# Recognition of an acyl carrier protein by an antibody Fv

The target was an acyl carrier protein from Bacteroidales, a member of the family that carries growing chains during fatty acid synthesis.

Target sequence: MTREDIIAKVNSLLAEEFEIEESEFAPDANLKDTLQLDSINLVDLIALVQFNYKVTIPVEDLKKIQTFDNLYDYIFEHQAA

Its site spanned helices and adjoining loops, with hydrophobic side chains set among charged ones. The binder was an antibody Fv with heavy (HC) and light (LC) variable domains.

Starting binder: VH: QVQLVQSGAEVKKPGSSVKVSCKASGGSLFNEMVSWVRQAPGQGLEWMGWIFPLLDSTNYAQKFQGRVIITADESSNTAYMELNSLKSEDTAVYYCAKLPFIYDEYGGIVGVTGLMIWGQGTMVTVSS VL: DIVLTQTPLSLPVSLGDQASISCRSSQSYVDRRGESHLHWYLQKPGQSPKLLIYKVSNRASGVPDRFSGSGSGTDFTLKISRVEAEDLGVYFCSQLLEGDRTTFGAGTKLELK

Backbone model:
């Protein structure tokens, strides 16, 4: 998938899953604050990404994923080759 | 096989503060949530708050808001709980506890558990 | 906040008895997957609490199969099929809520008659 395709799909999935308007998903916005993450819904975020994009997100990599741009880059770089 | 070792017992006067440490060994403290729970003598368990370093966030029980500060230091792999303006009713054993994630074989997070790993507890006695 | 009410507060038993402990929450809370984050802990005398059951019915590692959890909505139960001496102590239910807020029941003391 192209980076543009990833952005469009991820934002749609997250808006539906977390019941938040896509207009709040600025590229430099913080994921934690925008999605109001806790330990329970962090699992939901990870499961949704791993299932839809066939990627694995080891816990050590979560520090790299702070903004929406970081998430898009991570998916683009780690999607199945 | 993460282990949590807490600092020793303390005797404090009313109006003072206490800071309890919780050092992890056998794994990183920073990958998962660390919670603080206290138990007054002969009483039940009372949640105080947590720190979640991956999300750069803390949350405190409303009863302790404004009196408790929970921090963590990655370089020493240690969490801290500081309780200010101590009162006699703050006499309790203070526990740190860790909530591990459930991982698949590739290291991906697939779920959460409960507070599986507990420190040995730290007795804090507040007396005049 | 959600209040967890445990019954009974004291449960006298003989070794080998079946035991049952109730935990009732003041409100139902489930995550987006429909799961309740309702947990059970055992605190033996002079020890830290130990996780027995997480998310209603999942036994933690090393917990014998004589322990089982069940329930849904607001009503949850811990059962011990045959009480052993090592099972004596205080049992707490606990619920993890939004923002990882946590609440505990008051405890049930499992003790010999």
């Amino acid at each position: 998938m192209t980076r543009e395709d990833i952005i469009a799909k991820v934002n749609s999935l997250l808006a539906e899953e977390f019941e938040i308007e896509e207009s709040e998903f600025a590229p430099d916005a913080n994921l934690k604050d925008t999605l109001q993450l806790d330990s329970i819904n962090l699992v939901d975020l990870i499961a949704l990404v791993q299932f839809n994009y066939k990627v694995t997100i080891p816990v050590e990599d979560l520090k790299k994923i702070q903004t929406f741009d970081n998430l898009y880059d991570y998916i683009f770089e780690h999607q199945a080759a | 096989q993460v282990q949590l070792v807490q600092s020793g017992a303390e005797v404090k006067k009313p109006g003072s503060s206490v800071k309890v440490s919780c050092k992890a060994s056998g794994g990183s403290l920073f990958n998962e949530m660390v919670s603080w729970v206290r138990q007054a003598p002969g009483q039940g368990l009372e949640w105080m708050g947590w720190i979640f370093p991956l999300l750069d966030s803390t949350n405190y029980a409303q009863k302790f808001q404004g009196r408790v500060i929970i921090t963590a230091d990655e370089s020493s792999n240690t969490a801290y709980m500081e309780l200010n303006s101590l009162k006699s009713e703050d006499t309790a054993v203070y526990y740190c506890a860790k909530l591990p994630f459930i991982y698949d074989e590739y290291g991906g997070i697939v779920g959460v558990t409960g507070l599986m790993i507990w420190g040995q507890g730290t007795m804090v006695t507040v007396s005049s | 906040d959600i209040v967890l009410t445990q019954t009974p507060l004291s449960l006298p038993v003989s070794l080998g008895d079946q035991a049952s402990i109730s935990c009732r929450s003041s409100q139902s809370y489930v995550d987006r997957r429909g799961e309740s984050h309702l947990h059970w802990y055992l605190q033996k005398p002079g020890q830290s609490p130990k996780l027995l059951i997480y998310k209603v019915s999942n036994r933690a590692s090393g917990v014998p199969d004589r322990f089982s959890g069940s329930g849904s909505g607001t009503d949850f139960t811990l059962k011990i099929s045959r009480v052993e001496a090592e099972d004596l102590g205080v049992y707490f239910c606990s619920q993890l809520l939004e923002g990882d807020r946590t609440t505990f029941g008051a405890g049930t003391k499992l003790e010999l008659k």

Numbering is sequential along each chain, and residues without an HC or LC prefix belong to the target. At the start, the HC loops covered S39, L42, I46 and V59 and reached K32, L62 and K63. The LC surrounded I40 and made polar contacts with E17, D38, S39 and D44.

All structures were computed models, and all binding outcomes were predictions drawn from them. Each mutant was built on and compared with the best design so far, called the parent.

## 1. HC L54->F and HC S57->E

The predicted consequence of HC L54->F with HC S57->E was a loss in complex formation. In CDR-H2, the leucine had rested on L62 and K63, whereas the phenylalanine lay against V59, E60 and K63. The glutamate formed a new salt bridge with K32, but the one between framework residue HC E74 and K63 disappeared, so one ion pair may simply have replaced another. The parent was kept.

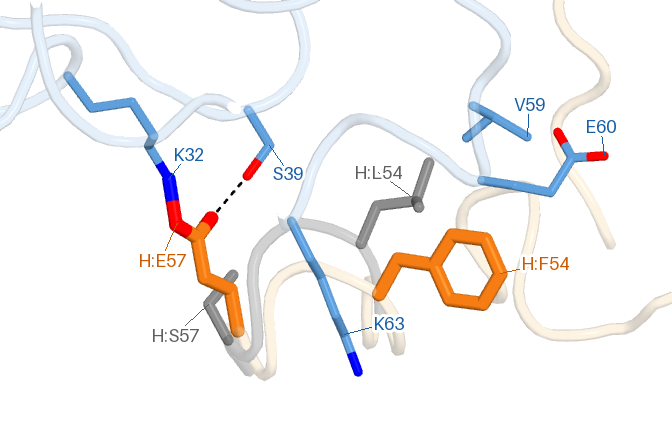
HC L54->F and HC S57->E near K32, V59, E60 and K63, with the old binder laid onto the new pose, old side chains in gray, new ones in orange and target residues in blue. Only one of the repeated predictions is pictured each time, with dashes for its possible hydrogen bonds; the text goes by what most predictions agree on, which may be fewer bonds.

## 2. HC F52->R and HC F101->R

With HC F52->R and HC F101->R, predicted binding came out far weaker than for the parent. Both phenylalanines had lain against S39, and HC F52 also against L42. The mutant could not be placed reliably, so its contacts were unknown. Burying two positive charges in place of aromatic rings was plausibly too costly, and the pair was discarded.

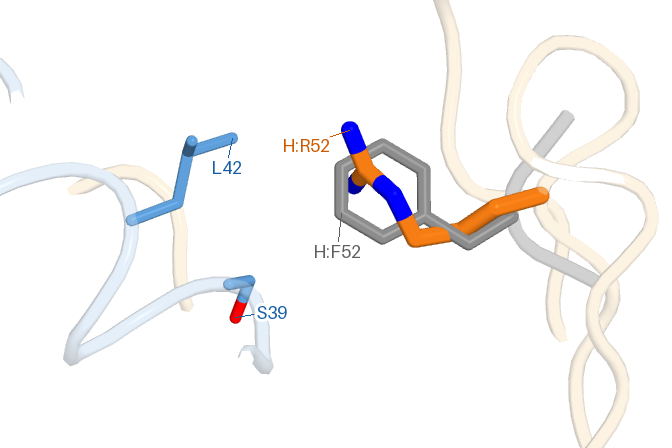
HC F52->R near S39 and L42, with the mutant laid onto the parent's pose.

## 3. HC G107->M and LC H37->L

Modeling suggested that, upon HC G107->M and LC H37->L, the binder lost affinity. The CDR-H3 glycine had skimmed I57, P58 and V59, while the methionine only brushed Q50 and T56. The CDR-L1 leucine preserved the histidine's contact with I40, but LC L96 lost its own. Either change could have disturbed the fit, and neither was kept.

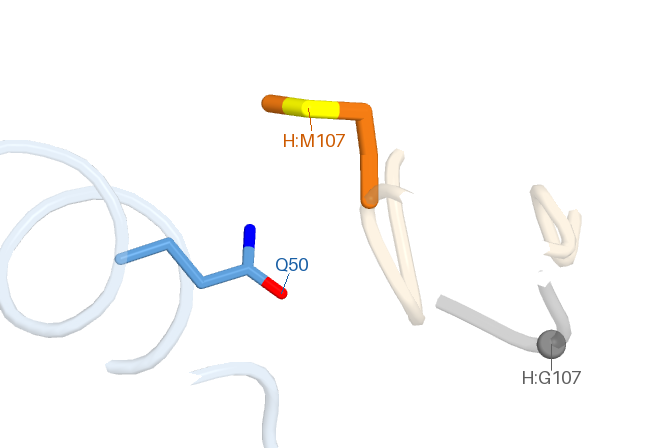
HC G107->M beside Q50, with the old binder laid onto the new pose.

## 4. HC G108->A

HC G108->A was flagged for a predicted gain in affinity. This CDR-H3 position touched the target only lightly, shifting from Q50, T56 and I57 to Q50, I57, P58 and V59. Elsewhere, HC S57 met K32 and LC R32 formed a salt bridge with E17. Alanine restricts the backbone more than glycine does and may have steadied the loop. The mutant became the parent.

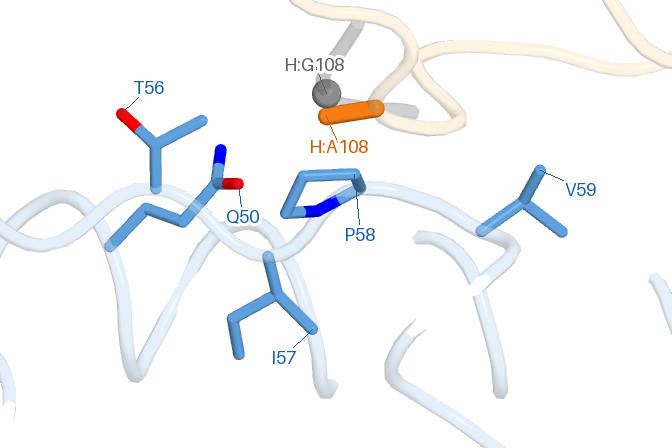
HC G108->A beside Q50, T56, I57, P58 and V59.

## 5. HC V110->I and LC L97->K

For HC V110->I with LC L97->K, the computed effect on complex formation was negligible. The isoleucine grazed V43 just as the valine had, and the CDR-L3 lysine exchanged a glancing contact with I40 for one with D38. No salt bridge formed, and both positions seemed peripheral. The parent stood.

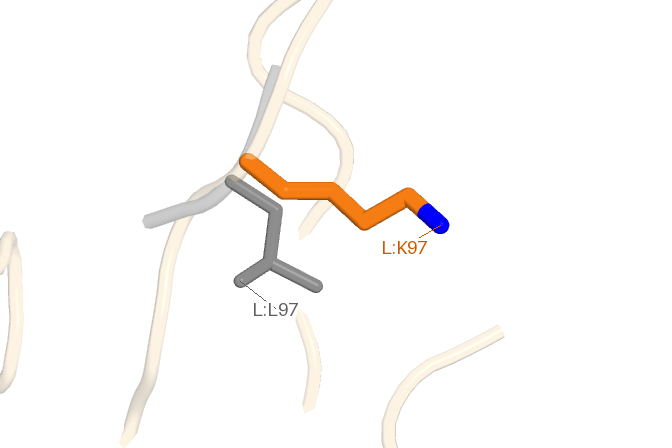
LC L97->K, with no target residue close enough to be drawn.

## 6. HC F101->S and LC L97->W

With HC F101->S and LC L97->W, binding was predicted to be weaker. Serine gave up the ring's packing against S39, while tryptophan touched I40 as faintly as leucine had. LC R33 reached V43, but LC L96 left I40. The added bulk apparently did not replace the lost packing, and the mutant was dropped.

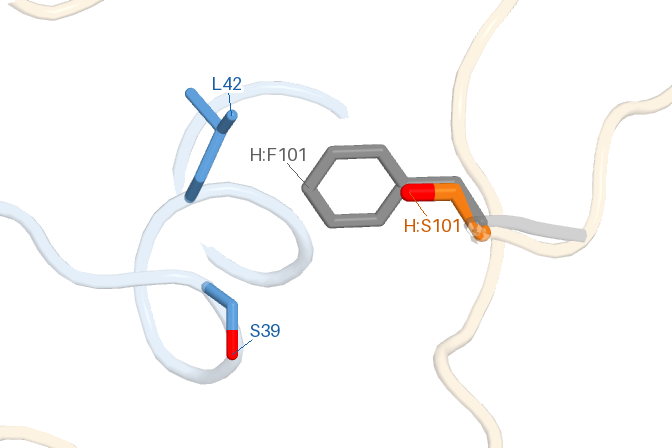
HC F101->S near S39 and L42.

## 7. HC L55->P

Modeling indicated that HC L55->P lowered affinity. The leucine had lain against K32 and L37, whereas the proline met Q66. In CDR-H3, HC F101 moved from S39 to V59, HC Y106 left T56, and HC G107 lost a backbone hydrogen bond with V59. Proline's constrained backbone probably reshaped CDR-H2 and shifted the wider interface. The leucine stayed.

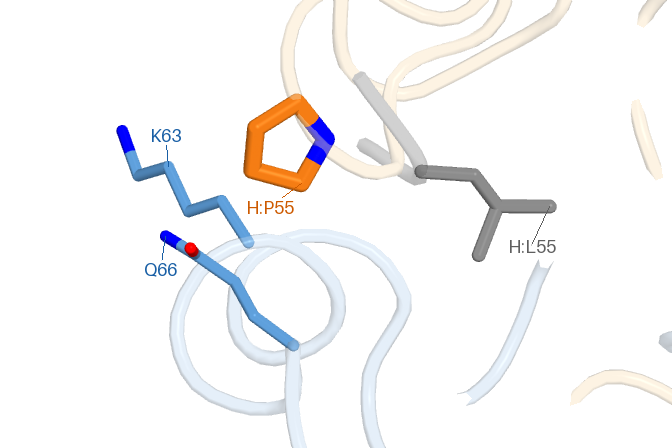
HC L55->P near K63 and Q66, with the old binder laid onto the new pose.

## 8. HC L54->F and LC R33->I

HC L54->F with LC R33->I was flagged for a predicted loss of affinity. The phenylalanine added L42 and K63 to the leucine's contact with L62, and HC L55 and HC D56 made backbone hydrogen bonds to K32. The isoleucine, however, gave up the arginine's salt bridge with D44 and found no lasting partner. That may have outweighed the extra packing, although the effects were not separated. Neither mutation was kept.

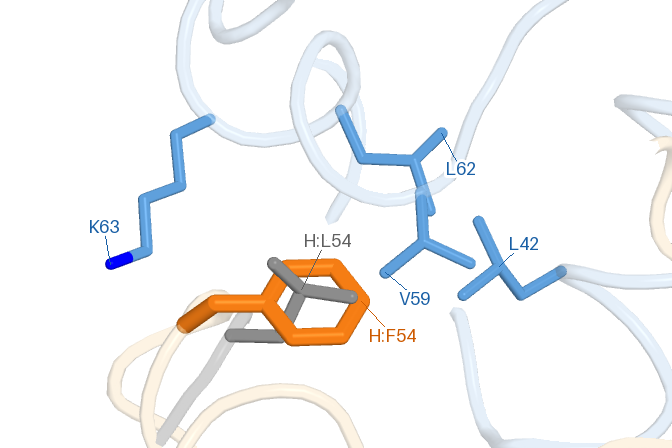
HC L54->F among L42, V59, L62 and K63.

## 9. HC N31->F and LC G99->K

HC N31->F and LC G99->K made essentially no difference to predicted complex formation. In CDR-H1, the ring extended the asparagine's contact with V59 to E60 and K63, charged neighbors that probably offered little hydrophobic reward. The lysine retained the glycine's backbone hydrogen bond to D38. The parent was unchanged.

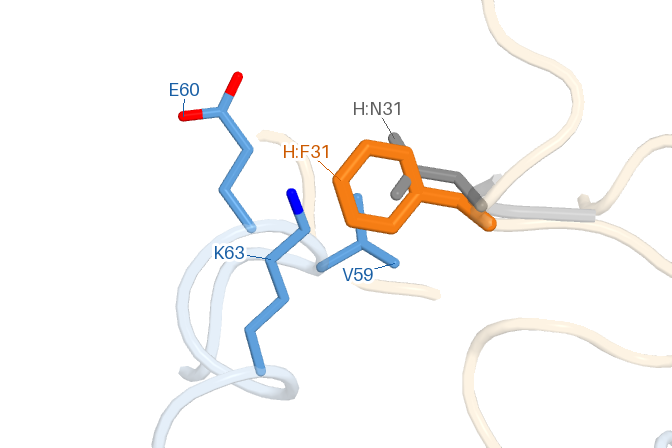
HC N31->F beside V59, E60 and K63.

## 10. HC G107->N and LC Y29->W

With HC G107->N and LC Y29->W, predicted binding came out stronger than for the parent. The asparagine preserved the backbone hydrogen bond with V59 and added a hydrogen bond to E60, which the methionine tried earlier could not have donated. In CDR-L1, the larger tryptophan reached I40, where tyrosine had made no stable contact. Either or both could have helped, and both were carried forward.

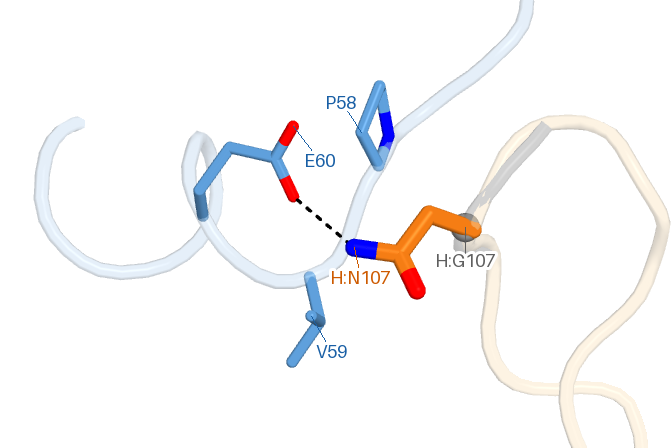
HC G107->N beside P58, V59 and E60.

## 11. HC F30->S and HC M33->Q

Modeling suggested that, upon HC F30->S and HC M33->Q, the binder gained affinity. The serine brushed K63, where the phenylalanine had had no regular partner, and the glutamine grazed S39 as the methionine had. HC L54 gained V59 and K63, and LC R32 gained F18, while HC F52 left L42. The direct contacts did not explain the result, so these CDR-H1 changes may have acted through neighboring loops. The mutant became the parent.

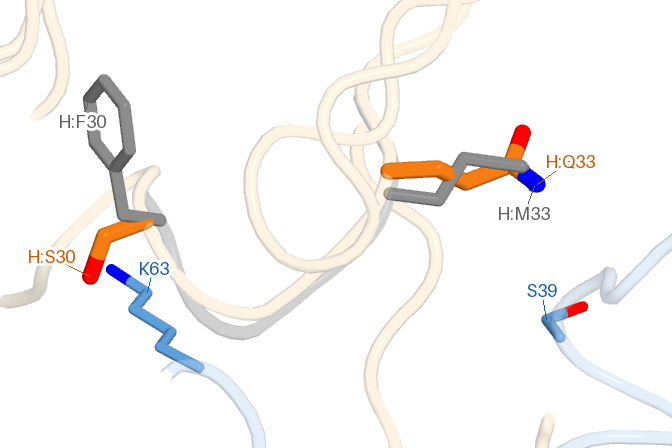
HC F30->S and HC M33->Q near K63 and S39.

## 12. HC S57->N and HC G111->S

HC S57->N with HC G111->S registered as neutral for predicted affinity. The asparagine traded a faint contact with K32 for one with L37, and the new serine skimmed V43 like the glycine before it. HC F52 regained L42, but neither polar side chain found a hydrogen-bond partner on the target. The parent was retained.

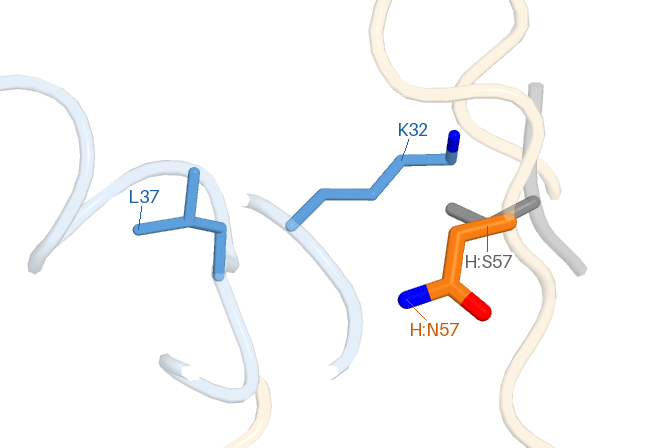
HC S57->N near K32 and L37.

## 13. HC F52->I

The computed consequence of HC F52->I for complex formation was little or no change. Isoleucine maintained the packing against S39 and added D38, while HC L55 and HC F101 reached L42. A bulky aliphatic group could apparently stand in for the ring. With no advantage gained, the phenylalanine stayed.

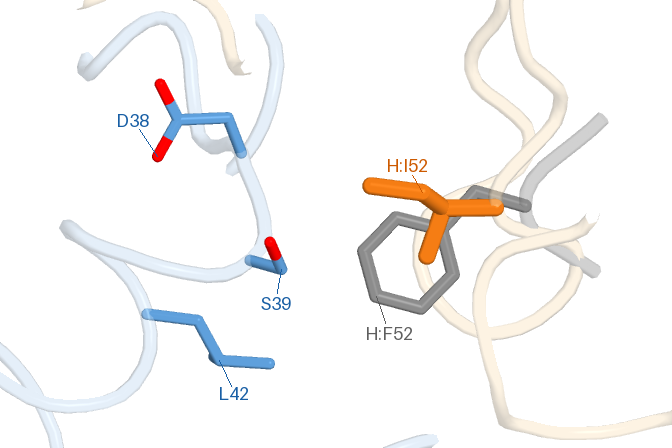
HC F52->I beside D38, S39 and L42.

## 14. LC G99->K

With LC G99->K alone, predicted binding came out about equal to the parent's. The backbone hydrogen bond to D38 persisted, and the lysine formed no salt bridge with that acid. As in mutant 9, the position seemed to work through its main chain. The mutation was not adopted.

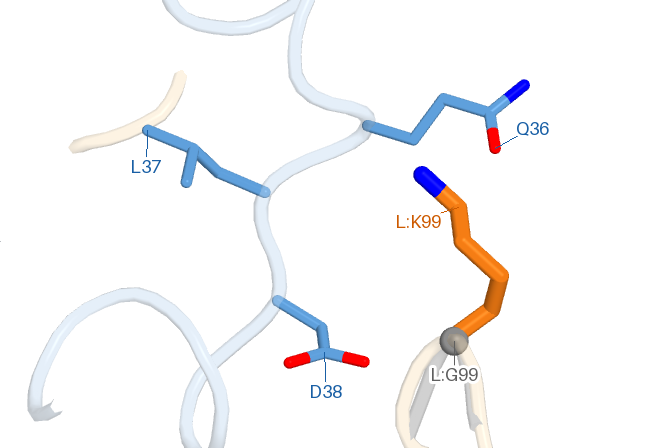
LC G99->K near Q36, L37 and D38.

## 15. HC L54->F and HC I109->R

Modeling suggested that, upon HC L54->F and HC I109->R, affinity fell sharply. The phenylalanine kept L62 and K63 but exchanged V59 for L42, and HC Y103 also left V59. The arginine lay against I46 and V59, like the isoleucine, and against L42 as well. A charge on this hydrophobic patch was a plausible liability, although every mutant bearing HC F54 had fared worse than its parent. The pair was discarded.

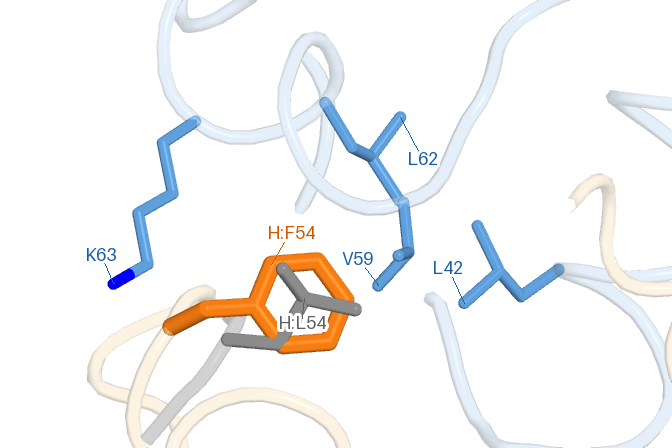
HC L54->F among L42, V59, L62 and K63.

## 16. HC L54->V and LC L97->V

HC L54->V with LC L97->V was flagged for a predicted drop in affinity. The shorter HC side chain held L62 and K63 but no longer reached V59, and LC position 97 stayed at the fringe of I40. Together with the phenylalanine mutants, this hinted that leucine best fitted HC position 54, though no mutant changed it alone. The parent stood.

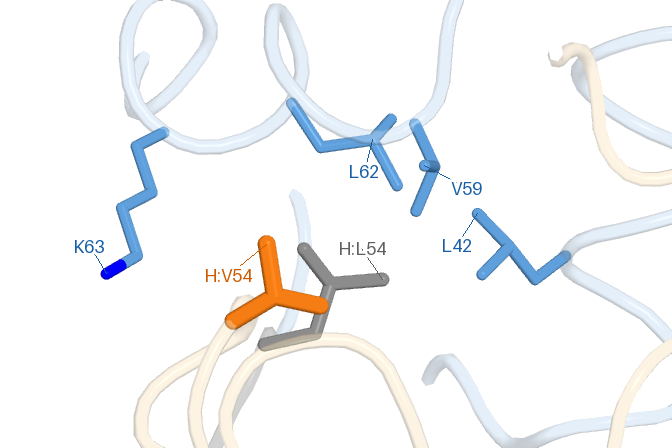
HC L54->V among L42, V59, L62 and K63.

## 17. HC F52->G and HC Y103->H

The predicted consequence of HC F52->G with HC Y103->H was a large loss in complex formation. Glycine abandoned the packing against S39, and HC L54 slipped off K63, while histidine kept the tyrosine's contact with V59. Since isoleucine had been tolerated at HC position 52, missing bulk seemed a likelier problem there than missing aromaticity, but the histidine could also have contributed. Both mutations were dropped.

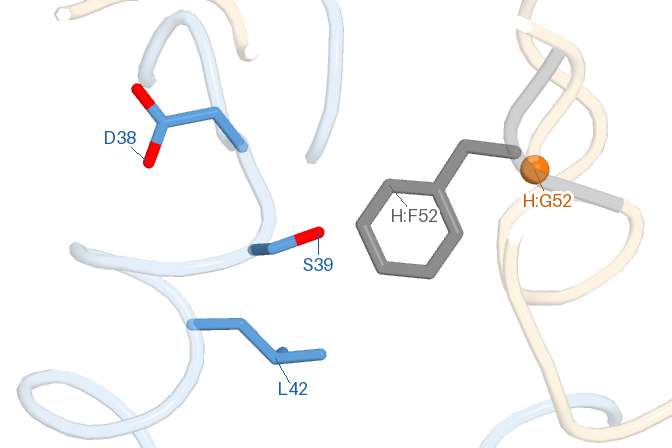
HC F52->G near D38, S39 and L42.

## 18. LC L96->F and LC D100->Y

With LC L96->F and LC D100->Y, predicted binding came out far weaker. The phenylalanine lost the leucine's contact with I40. The tyrosine lay against D38, S39 and I40 but forfeited the aspartate's hydrogen bonds to the backbone and side chain of S39. Removing a like charge beside D38 and gaining a hydrogen bond from HC Q33 to S39 apparently did not compensate. The parent was kept.

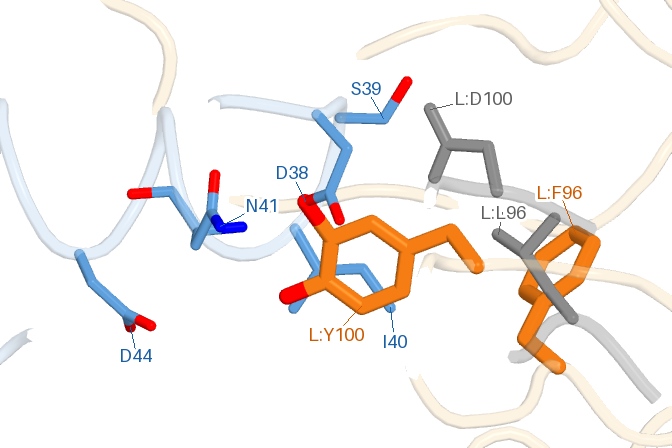
LC D100->Y and LC L96->F near D38, S39, I40, N41 and D44.

## The final design and the preferences of the site

Mutant 11 was the best design, combining HC F30->S, HC M33->Q, HC G107->N, HC G108->A and LC Y29->W. Its interface was modeled with confidence, and its predicted binding was far better than at the start.

Final binder: VH: QVQLVQSGAEVKKPGSSVKVSCKASGGSLSNEQVSWVRQAPGQGLEWMGWIFPLLDSTNYAQKFQGRVIITADESSNTAYMELNSLKSEDTAVYYCAKLPFIYDEYNAIVGVTGLMIWGQGTMVTVSS VL: DIVLTQTPLSLPVSLGDQASISCRSSQSWVDRRGESHLHWYLQKPGQSPKLLIYKVSNRASGVPDRFSGSGSGTDFTLKISRVEAEDLGVYFCSQLLEGDRTTFGAGTKLELK

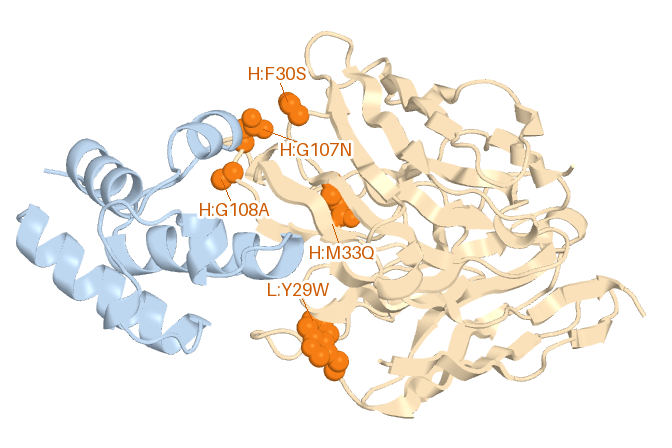
The final complex, with the target in pale blue, the binder in pale orange and side chains that differ from the start as orange spheres.

The predictions favored nonpolar cover over S39, I46, V59 and L62: a bulky hydrophobe at HC position 52, phenylalanine at HC 101, leucines at HC 54 and 55, and isoleucine at HC 109. Around I40, they favored LC W29, LC H37 and LC L96. The preferred polar partners were LC D100 for S39, LC R33 for D44, HC N107 for E60 and HC E74 for K63, with main-chain hydrogen bonds to D38 and V59. Small or polar residues suited the margins, as with HC A108, HC S30 and HC Q33.

The models disfavored proline at HC 55, as well as mutants that put arginine into the hydrophobic contacts, stripped bulk from above S39 or traded an established polar contact for a nonpolar side chain. Most of these preferences rested on paired mutations, so individual contributions remained inferences.